Target, a DUF3168 domain-containing protein: MTNAVNAVLAALQQAVKADTALTAALGPQGLSDRTVRPQRFPALVVGTVEARDFSTGEAEGAEILLTLEAWSAVSRREAEGLVAEVRRLADSLPEGLDGFRLVNFRHRRTTSRREVKTGLFVAEAGFRAVVE

Starting antibody Fv: VH: QVQLVQSGAEVKKPGSSVKVSCKASGYNFSTSILEWVRQAPGQGLEWMGIIVVSIGRIDYNQRFKGRVTITADESTSTAYMELSSLRSEDTAVYYCARRSRSERNGLDLWGQGTLVTVSS VL: DIVMTQTPLSLSVTPGQPASISCRSSQSLTDDDGNTLLHWYLQKPGQSPQLLIYEASKRFSGVPDRFSGSGSGTDFTLKISRVEAEDVGVYYCMQTIQRTSTFGQGTKLEIK

Predicted structure:
């Protein structure tokens, strides 16, 4: 379970670092796995992660539900644009992960809002990964 | 045919502004990552700024102190660079160039350049 | 900003002889994952620049195999194994590891 989550997150981090549009917008830090609100914008951070056993009779597997948060100090468009580029990457993730095979990685939904207290914009993108 | 075609040469007076256009064709403009680079006569290349069209992110070289404005119009597949408060040292050829998505940040496609001459 | 320093600023080469151009950066252009965001361009007389090498060592499509790039960290080299007349022009290195890119000052290559 934990190794499967780490493998998926590592694959996402590598895909973001390799993507020209995302690195131009985010800089070299790329996707951050931090639990605190970002201090520099725009930022892309890992949100919630939930993993559960998804094994079948002959194959061990895990289902991972995760959110990615795109934060902007400038606009909702920037936050949503970052999510759009991440969704484009979803189809290009390698099937071979360290110790796992990525069966499925699909976008589920995106919501965005302006935080009243800070004036920051956030877009939260939910994804479902199946690994075995 | 994949290309970037820029507007024609301009002669400007000091203190005025110039707006150079860069029209993309042969590929999807909304996925464009476009950079602006200038070259004064007999000099090297100077990076001016970048626009990531799909995200709407724009960054500038701080040396221009807010004189540069980069924009894009997706309906016409055209990016623009406007340089204000022109000085004689702004005389240069201005290029737009595409940052490659497949050659990890290389500039794989260049416009033909636009000569801007600033003289009284 | 990352400062990019090229040496030599000019070189004159007999056709068929090798050429080597150095580029040094004020900060590492190689990230923690080993990606090197350093690119080389040639500007032939009267033309727009054209991409030669990306990611320090990868040849762009259509670039002859006499061009090669190497280096990591802060030190990079572009080599031409046998210079031809069509290789005349100004060579630039460029970093894209930061949001704000920078070019080297250029190296002019001439034929003796």
């Amino acid at each position: 379970m934990t190794n499967a989550v780490n493998a998926v997150l590592a694959a996402l981090q590598q895909a973001v670092k390799a993507d020209t549009a995302l690195t131009a917008a985010l800089g070299p830090q790329g996707l951050s796995d931090r639990t605190v609100r970002p201090q520099r914008f725009p930022a892309l951070v890992v949100g919630t992660v939930e993993a559960r056993d998804f094994s079948t009779g002959e194959a061990e597997g895990a289902e991972i539900l995760l959110t990615l948060e795109a934060w902007s100090a400038v606009s909702r468009r920037e936050a949503e644009g970052l999510v759009a580029e991440v969704r484009r990457l979803a189809d290009s993730l390698p099937e071979g992960l360290d110790g796992f095979r990525l069966v499925n990685f699909r976008h589920r939904r995106t919501t965005s809002r302006r935080e009243v207290k800070t004036g920051l914009f956030v877009a939260e993108a939910g994804f479902r990964a199946v690994v075995e | 045919q994949v290309q970037l075609v820029q507007s024609g040469a301009e002669v400007k007076k000091p203190g005025s502004s110039v707006k150079v256009s860069c029209k993309a064709s042969g590929y999807n403009f909304s996925t464009s990552i476009l950079e602006w680079v200038r070259q004064a006569p007999g000099q090297g290349l100077e990076w001016m700024g970048i626009i990531v069209v799909s995200i709407g992110r724009i960054d500038y070289n701080q040396r221009f102190k807010g004189r540069v404005t980069i924009t894009a119009d997706e309906s016409t597949s055209t990016a623009y660079m406007e340089l204000s408060s022109l000085r004689s040292e702004d005389t240069a050829v201005y290029y737009c160039a595409r940052r490659s998505r497949s050659e990890r940040n290389g500039l794989d496609l260049w416009g033909q350049g636009t000569l801007v001459t600033v003289s009284s | 900003d990352i400062v990019m320093t090229q040496t030599p600023l000019s070189l004159s080469v007999t056709p068929g002889q090798p050429a080597s151009i150095s580029c040094r950066s004020s900060q590492s252009l190689t990230d923690d994952d080993g990606n090197t965001l350093l690119h080389w361009y040639l500007q032939k007389p009267g033309q727009s620049p054209q991409l030669l090498i990306y990611e320090a060592s990868k040849r762009f499509s259509g670039v002859p195999d006499r061009f090669s790039g190497s280096g990591s960290g802060t030190d990079f080299t572009l080599k031409i194994s046998r210079v031809e007349a069509e290789d005349v022009g100004v060579y630039y290195c460029m970093q894209t590891i930061q949001r704000t890119s920078t070019f080297g000052q250029g190296t002019k290559l001439e034929i003796k």

The site is mostly helical. On one stretch of the target, T20, A21 and A25 offer small side chains and accessible backbone. On another, the charged R77, E78 and E85 surround G81 and L82. Antibody residues carry H: for the heavy chain or L: for the light chain, target residues have no prefix, and numbering is sequential along each chain.

All structures and binding outcomes here are computed rather than measured. Each candidate is compared with the parent sequence, the best design up to that point.

Q: What does H:E103L do in CDR-H3?

A: It ranks far worse. The glutamate has no stable contact with the target, yet with leucine the complex cannot be modelled reliably. The contacts do not explain this result.

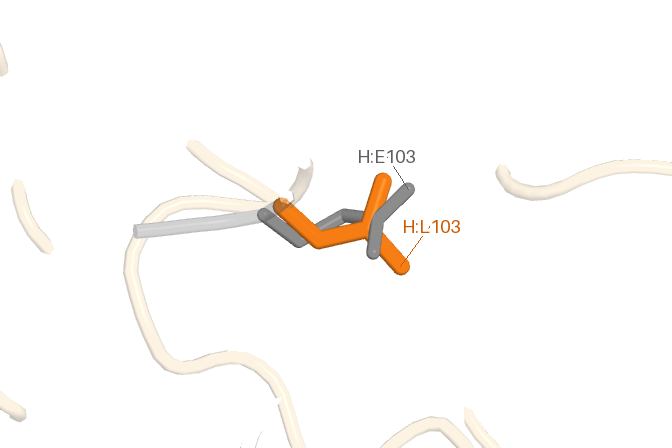
H:E103L, with the old side chain gray and the new one orange; target residues, blue in other close-ups, are too distant to appear. Only one of the repeated predictions is pictured each time, with dashes for its possible hydrogen bonds; only those that persist from model to model count as bonds in the text.

Q: How does L:R99Y fare in CDR-L3?

A: Predicted binding is greatly reduced. The arginine hydrogen-bonds to the backbone of A25, while the tyrosine candidate has no dependable placement. A rigid ring may be unable to reach the backbone as arginine does.

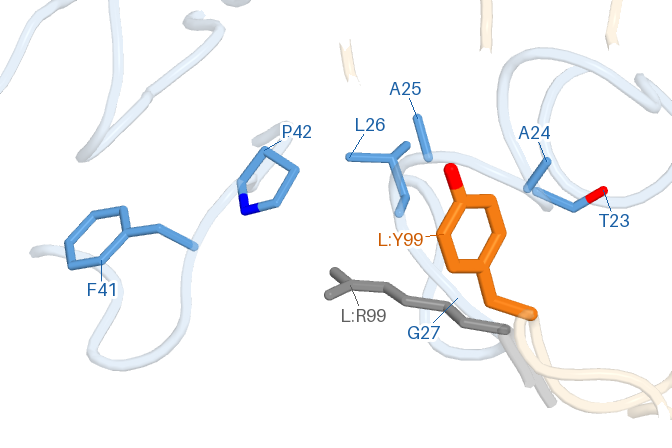
L:R99Y overlaid on the parent's pose, near target T23 to G27, F41 and P42.

Q: What follows from H:R57V in CDR-H2?

A: The candidate is predicted to bind much more weakly. Arginine lies against A25 and P42 and forms a salt bridge with E78. Valine touches A25 and E78 but misses P42 and cannot pair with the charge, a likely cause of the drop. The backbone hydrogen bond from H:S100 to T20 also disappears.

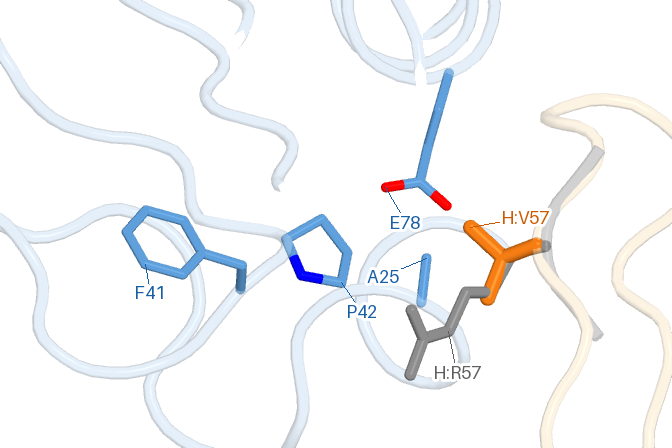
H:R57V with target A25, F41, P42 and E78.

Q: What about H:I33Y/H:R101K, in CDR-H1 and CDR-H3?

A: The pair ranks far worse. In the parent sequence, H:I33 rests on T20 and A21, and H:R101 forms a salt bridge with E85 while lying near the like charge of R88. The candidate gives no trustworthy structure, and neither mutation can be blamed alone.

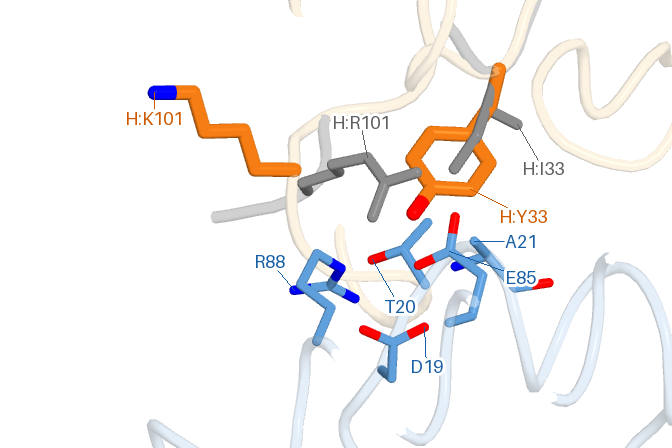
H:I33Y/H:R101K overlaid on the parent's pose, with target D19, T20, A21, E85 and R88.

Q: How does H:N105G in CDR-H3 compare?

A: It ranks better and becomes the parent sequence. Asparagine only grazes T20 and T23, and glycine grazes just T20, while L:R99 gains packing against A25. Removing a little-used side chain may let the loop settle more comfortably.

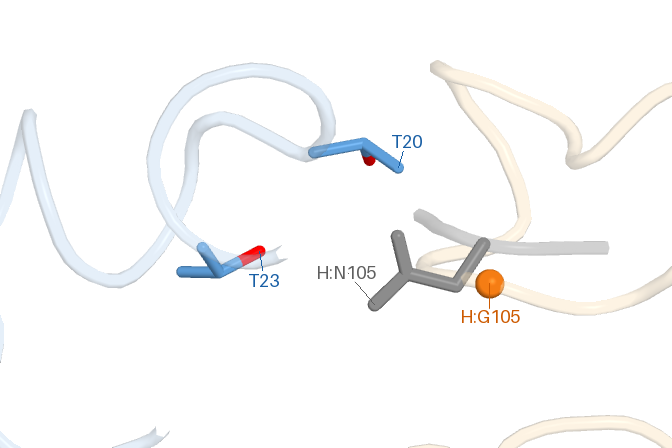
H:N105G beside target T20 and T23.

Q: What is the effect of H:T31S/L:D33E, in CDR-H1 and CDR-L1?

A: Predicted binding is improved, and both mutations are carried forward. Neither H:T31 nor H:S31 holds a contact with the target. L:D33, which began in a salt bridge with K17, only brushes Q14 and K17 in the parent sequence, whereas the longer glutamate packs against K17. Elsewhere, H:V52 gains A24 and L:R99 loses its packing against A25. Extra reach toward the lysine is a plausible benefit, but the mutations are not tested separately.

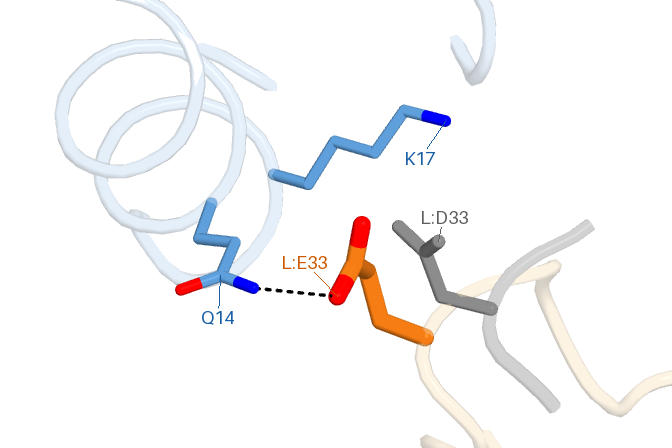
L:D33E with target Q14 and K17.

Q: What happens with H:I55H in CDR-H2?

A: It is predicted to destabilize the complex severely. Isoleucine nestles among A25, E78, G81, L82 and E85, and with histidine no convincing binding arrangement emerges. This patch probably suits a branched hydrocarbon better than a polar ring.

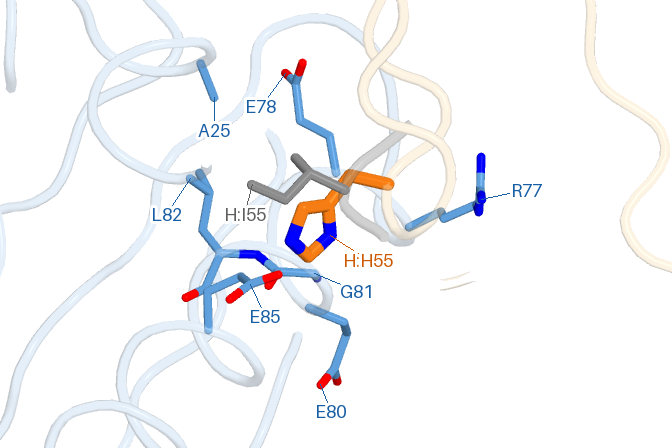
H:I55H overlaid on the parent's pose, among target residues including A25, E78, G81, L82 and E85.

Q: Where does H:R101Y in CDR-H3 rank?

A: It ranks far worse. Here the arginine makes a backbone hydrogen bond with T20 as well as its salt bridge with E85. The tyrosine candidate's placement is uncertain, but the result suggests that pairing with E85 outweighs any repulsion from R88.

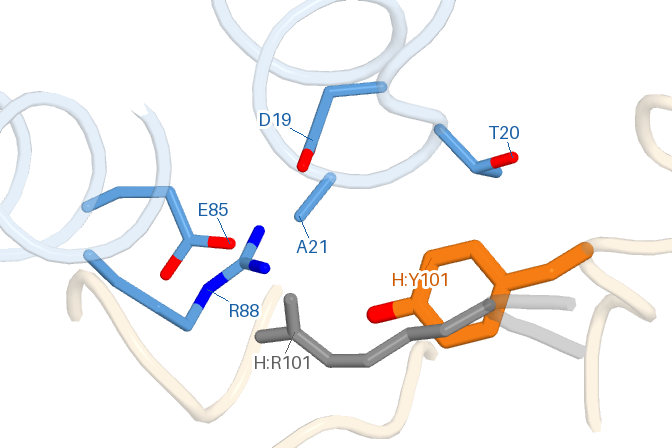
H:R101Y with target D19, T20, A21, E85 and R88.

Q: How does L:R99Y behave in the current parent sequence?

A: It is again predicted to bind much more weakly. The arginine now lies along L26 and G27 besides bonding to the A25 backbone, and tyrosine leaves the complex without a reliable model. The intervening mutations have not made this swap tolerable.

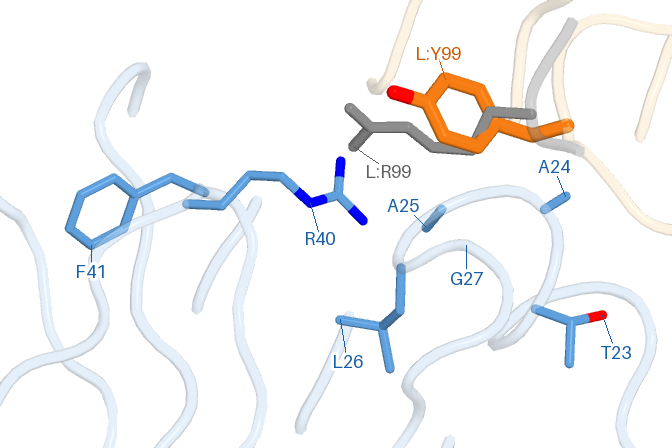
L:R99Y overlaid on the parent's pose, near target T23 to G27, R40 and F41.

Q: What does L:I97F do in CDR-L3?

A: It is predicted to stabilize the complex and joins the parent sequence. Isoleucine hardly reaches P28, whereas phenylalanine packs against it. Aromatic faces often sit well on proline rings, which may explain the gain. Nearby, L:R99 regains its packing against A25 and adds a hydrogen bond to the F41 backbone.

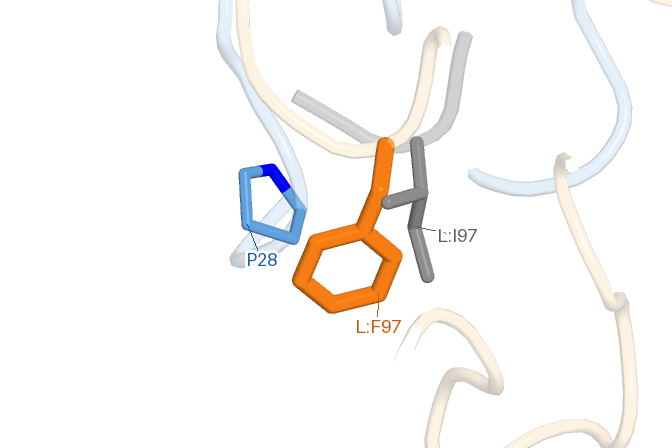
L:I97F beside target P28.

Q: How does H:I33F fare in CDR-H1?

A: Predicted binding is sharply reduced. Isoleucine fits against T20 and A21, while the phenylalanine candidate cannot be placed with confidence. The space may be too tight for an aromatic ring, which would also fit the earlier pair containing H:I33Y.

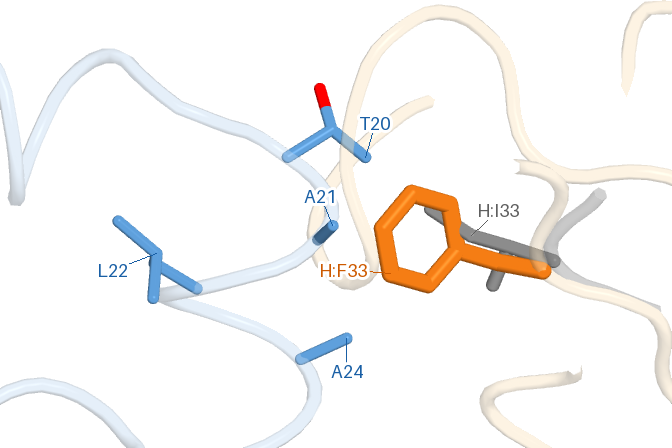
H:I33F overlaid on the parent's pose, with target T20, A21, L22 and A24.

Q: What comes of H:R99H in CDR-H3?

A: This candidate ranks far worse. Arginine presses against T20, which the shorter histidine only skims. The H:S100 backbone bond to T20 goes, as does the packing of L:E33 against K17 and L:F97 against P28. H:R101 gains a salt bridge with D19 and packing against T20, and L:R99 reaches A24, but these apparently do not compensate.

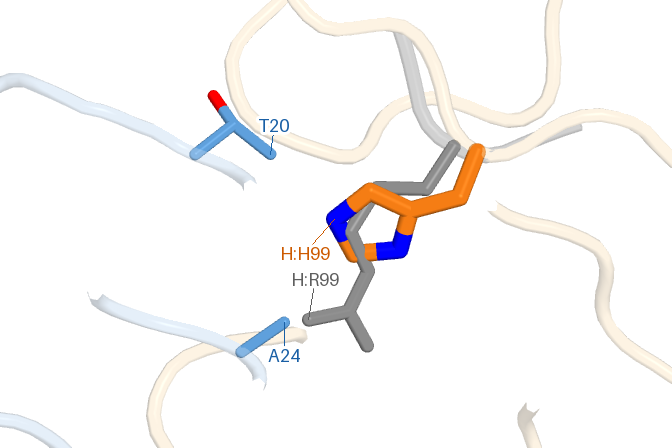
H:R99H with target T20 and A24.

Q: What about L:R99L in CDR-L3?

A: It is predicted to destabilize the complex strongly. Arginine hydrogen-bonds to the backbones of A25 and F41 and lies along A25, L26 and G27. Leucine, whose side chain cannot hydrogen-bond, meets only A24, so hydrophobic bulk seems a poor substitute. H:R101 gains a salt bridge with D19, but H:V52 loses A24, H:R57 loses P42 and L:E33 loses Q14.

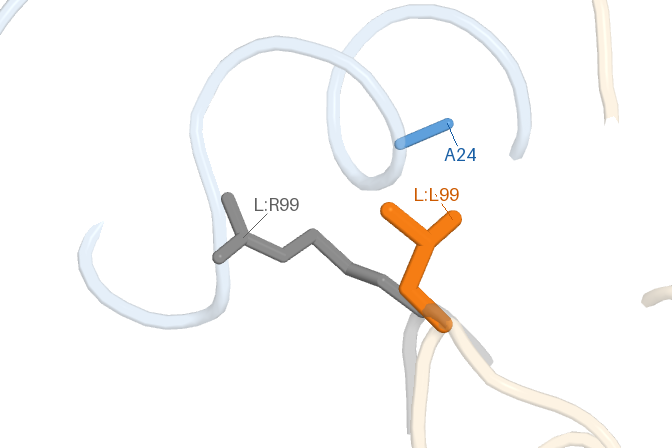
L:R99L near target A24, with the parent overlaid on the candidate's pose.

Q: How does H:V53L in CDR-H2 compare?

A: Predicted binding is essentially unchanged, and the parent sequence keeps valine. Both residues make a backbone hydrogen bond with R77, which probably depends little on the side chain. New packing between H:I55 and A21 brings no evident advantage.

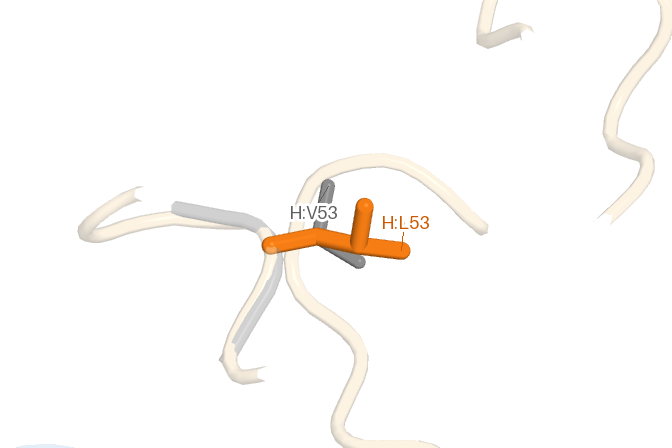
H:V53L, with no target residue near enough to be drawn.

Q: What is the effect of H:V52I/H:R57Q in CDR-H2?

A: The pair is predicted to bind much more weakly. H:V52 touches A21 and A24, while isoleucine shifts to A24 and A25. H:Q57 keeps the arginine's packing against A25 and P42 and adds a hydrogen bond to the A25 backbone, but meets E78 without a salt bridge. That loss echoes H:R57V and is a likely cause, though H:V52I may contribute.

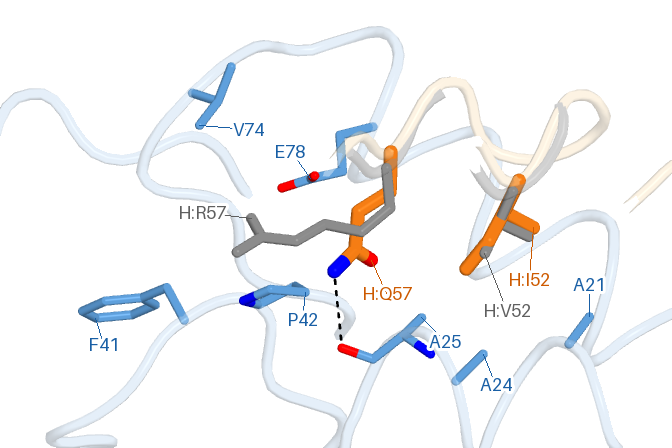
H:V52I/H:R57Q among target residues including A21, A24, A25, P42 and E78.

Q: What does L:R99Y do with L:F97 nearby?

A: It ranks far worse. This time the tyrosine can be placed, and it rests only on G27, without arginine's hydrogen bonds to the A25 and F41 backbones. Also lost are H:V52 packing against A24, the H:S100 bond to T20 and a salt bridge between L:D32 and K17. As with leucine, arginine's reach and hydrogen bonding appear hard to replace.

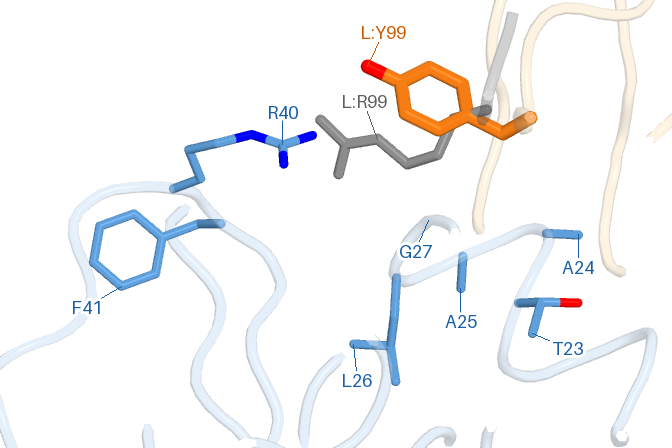
L:R99Y with target T23 to G27, R40 and F41.

The best design overall carries H:T31S/H:N105G/L:D33E/L:I97F. It ranks far better than the start, and its interface is predicted with confidence.

Final sequence: VH: QVQLVQSGAEVKKPGSSVKVSCKASGYNFSSSILEWVRQAPGQGLEWMGIIVVSIGRIDYNQRFKGRVTITADESTSTAYMELSSLRSEDTAVYYCARRSRSERGGLDLWGQGTLVTVSS VL: DIVMTQTPLSLSVTPGQPASISCRSSQSLTDDEGNTLLHWYLQKPGQSPQLLIYEASKRFSGVPDRFSGSGSGTDFTLKISRVEAEDVGVYYCMQTFQRTSTFGQGTKLEIK

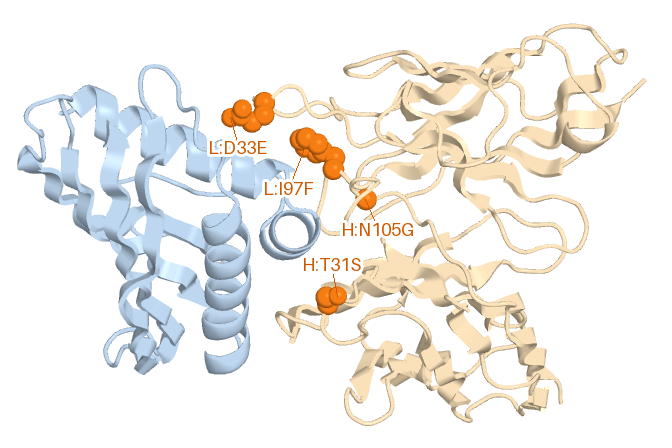
The final complex, with the target pale blue, the antibody pale orange and side chains that differ from the start as orange spheres.

Against this target, the predictions favor arginine at H:57 and H:101 to pair with E78 and E85, at H:99 to reach T20, and at L:99 to hydrogen-bond with the A25 and F41 backbones. They favor branched aliphatic side chains against the helices, with H:I33 on T20 and A21 and H:I55 beside G81 and L82. H:53, which bonds through backbone, accepts valine or leucine.

Around that core, the predictions prefer an aromatic ring at L:97 against P28 and glycine at H:105. Acidic residues meet the target's positive charges, H:E74 at R77 and L:D32 and L:E33 at K17, although the benefit of L:E33 is seen only together with H:S31.

The changes to avoid, by these predictions, are rings at H:33 or H:55, replacement of any of those arginines, and leucine at H:103, where the glutamate seems to matter despite having no lasting contact with the target.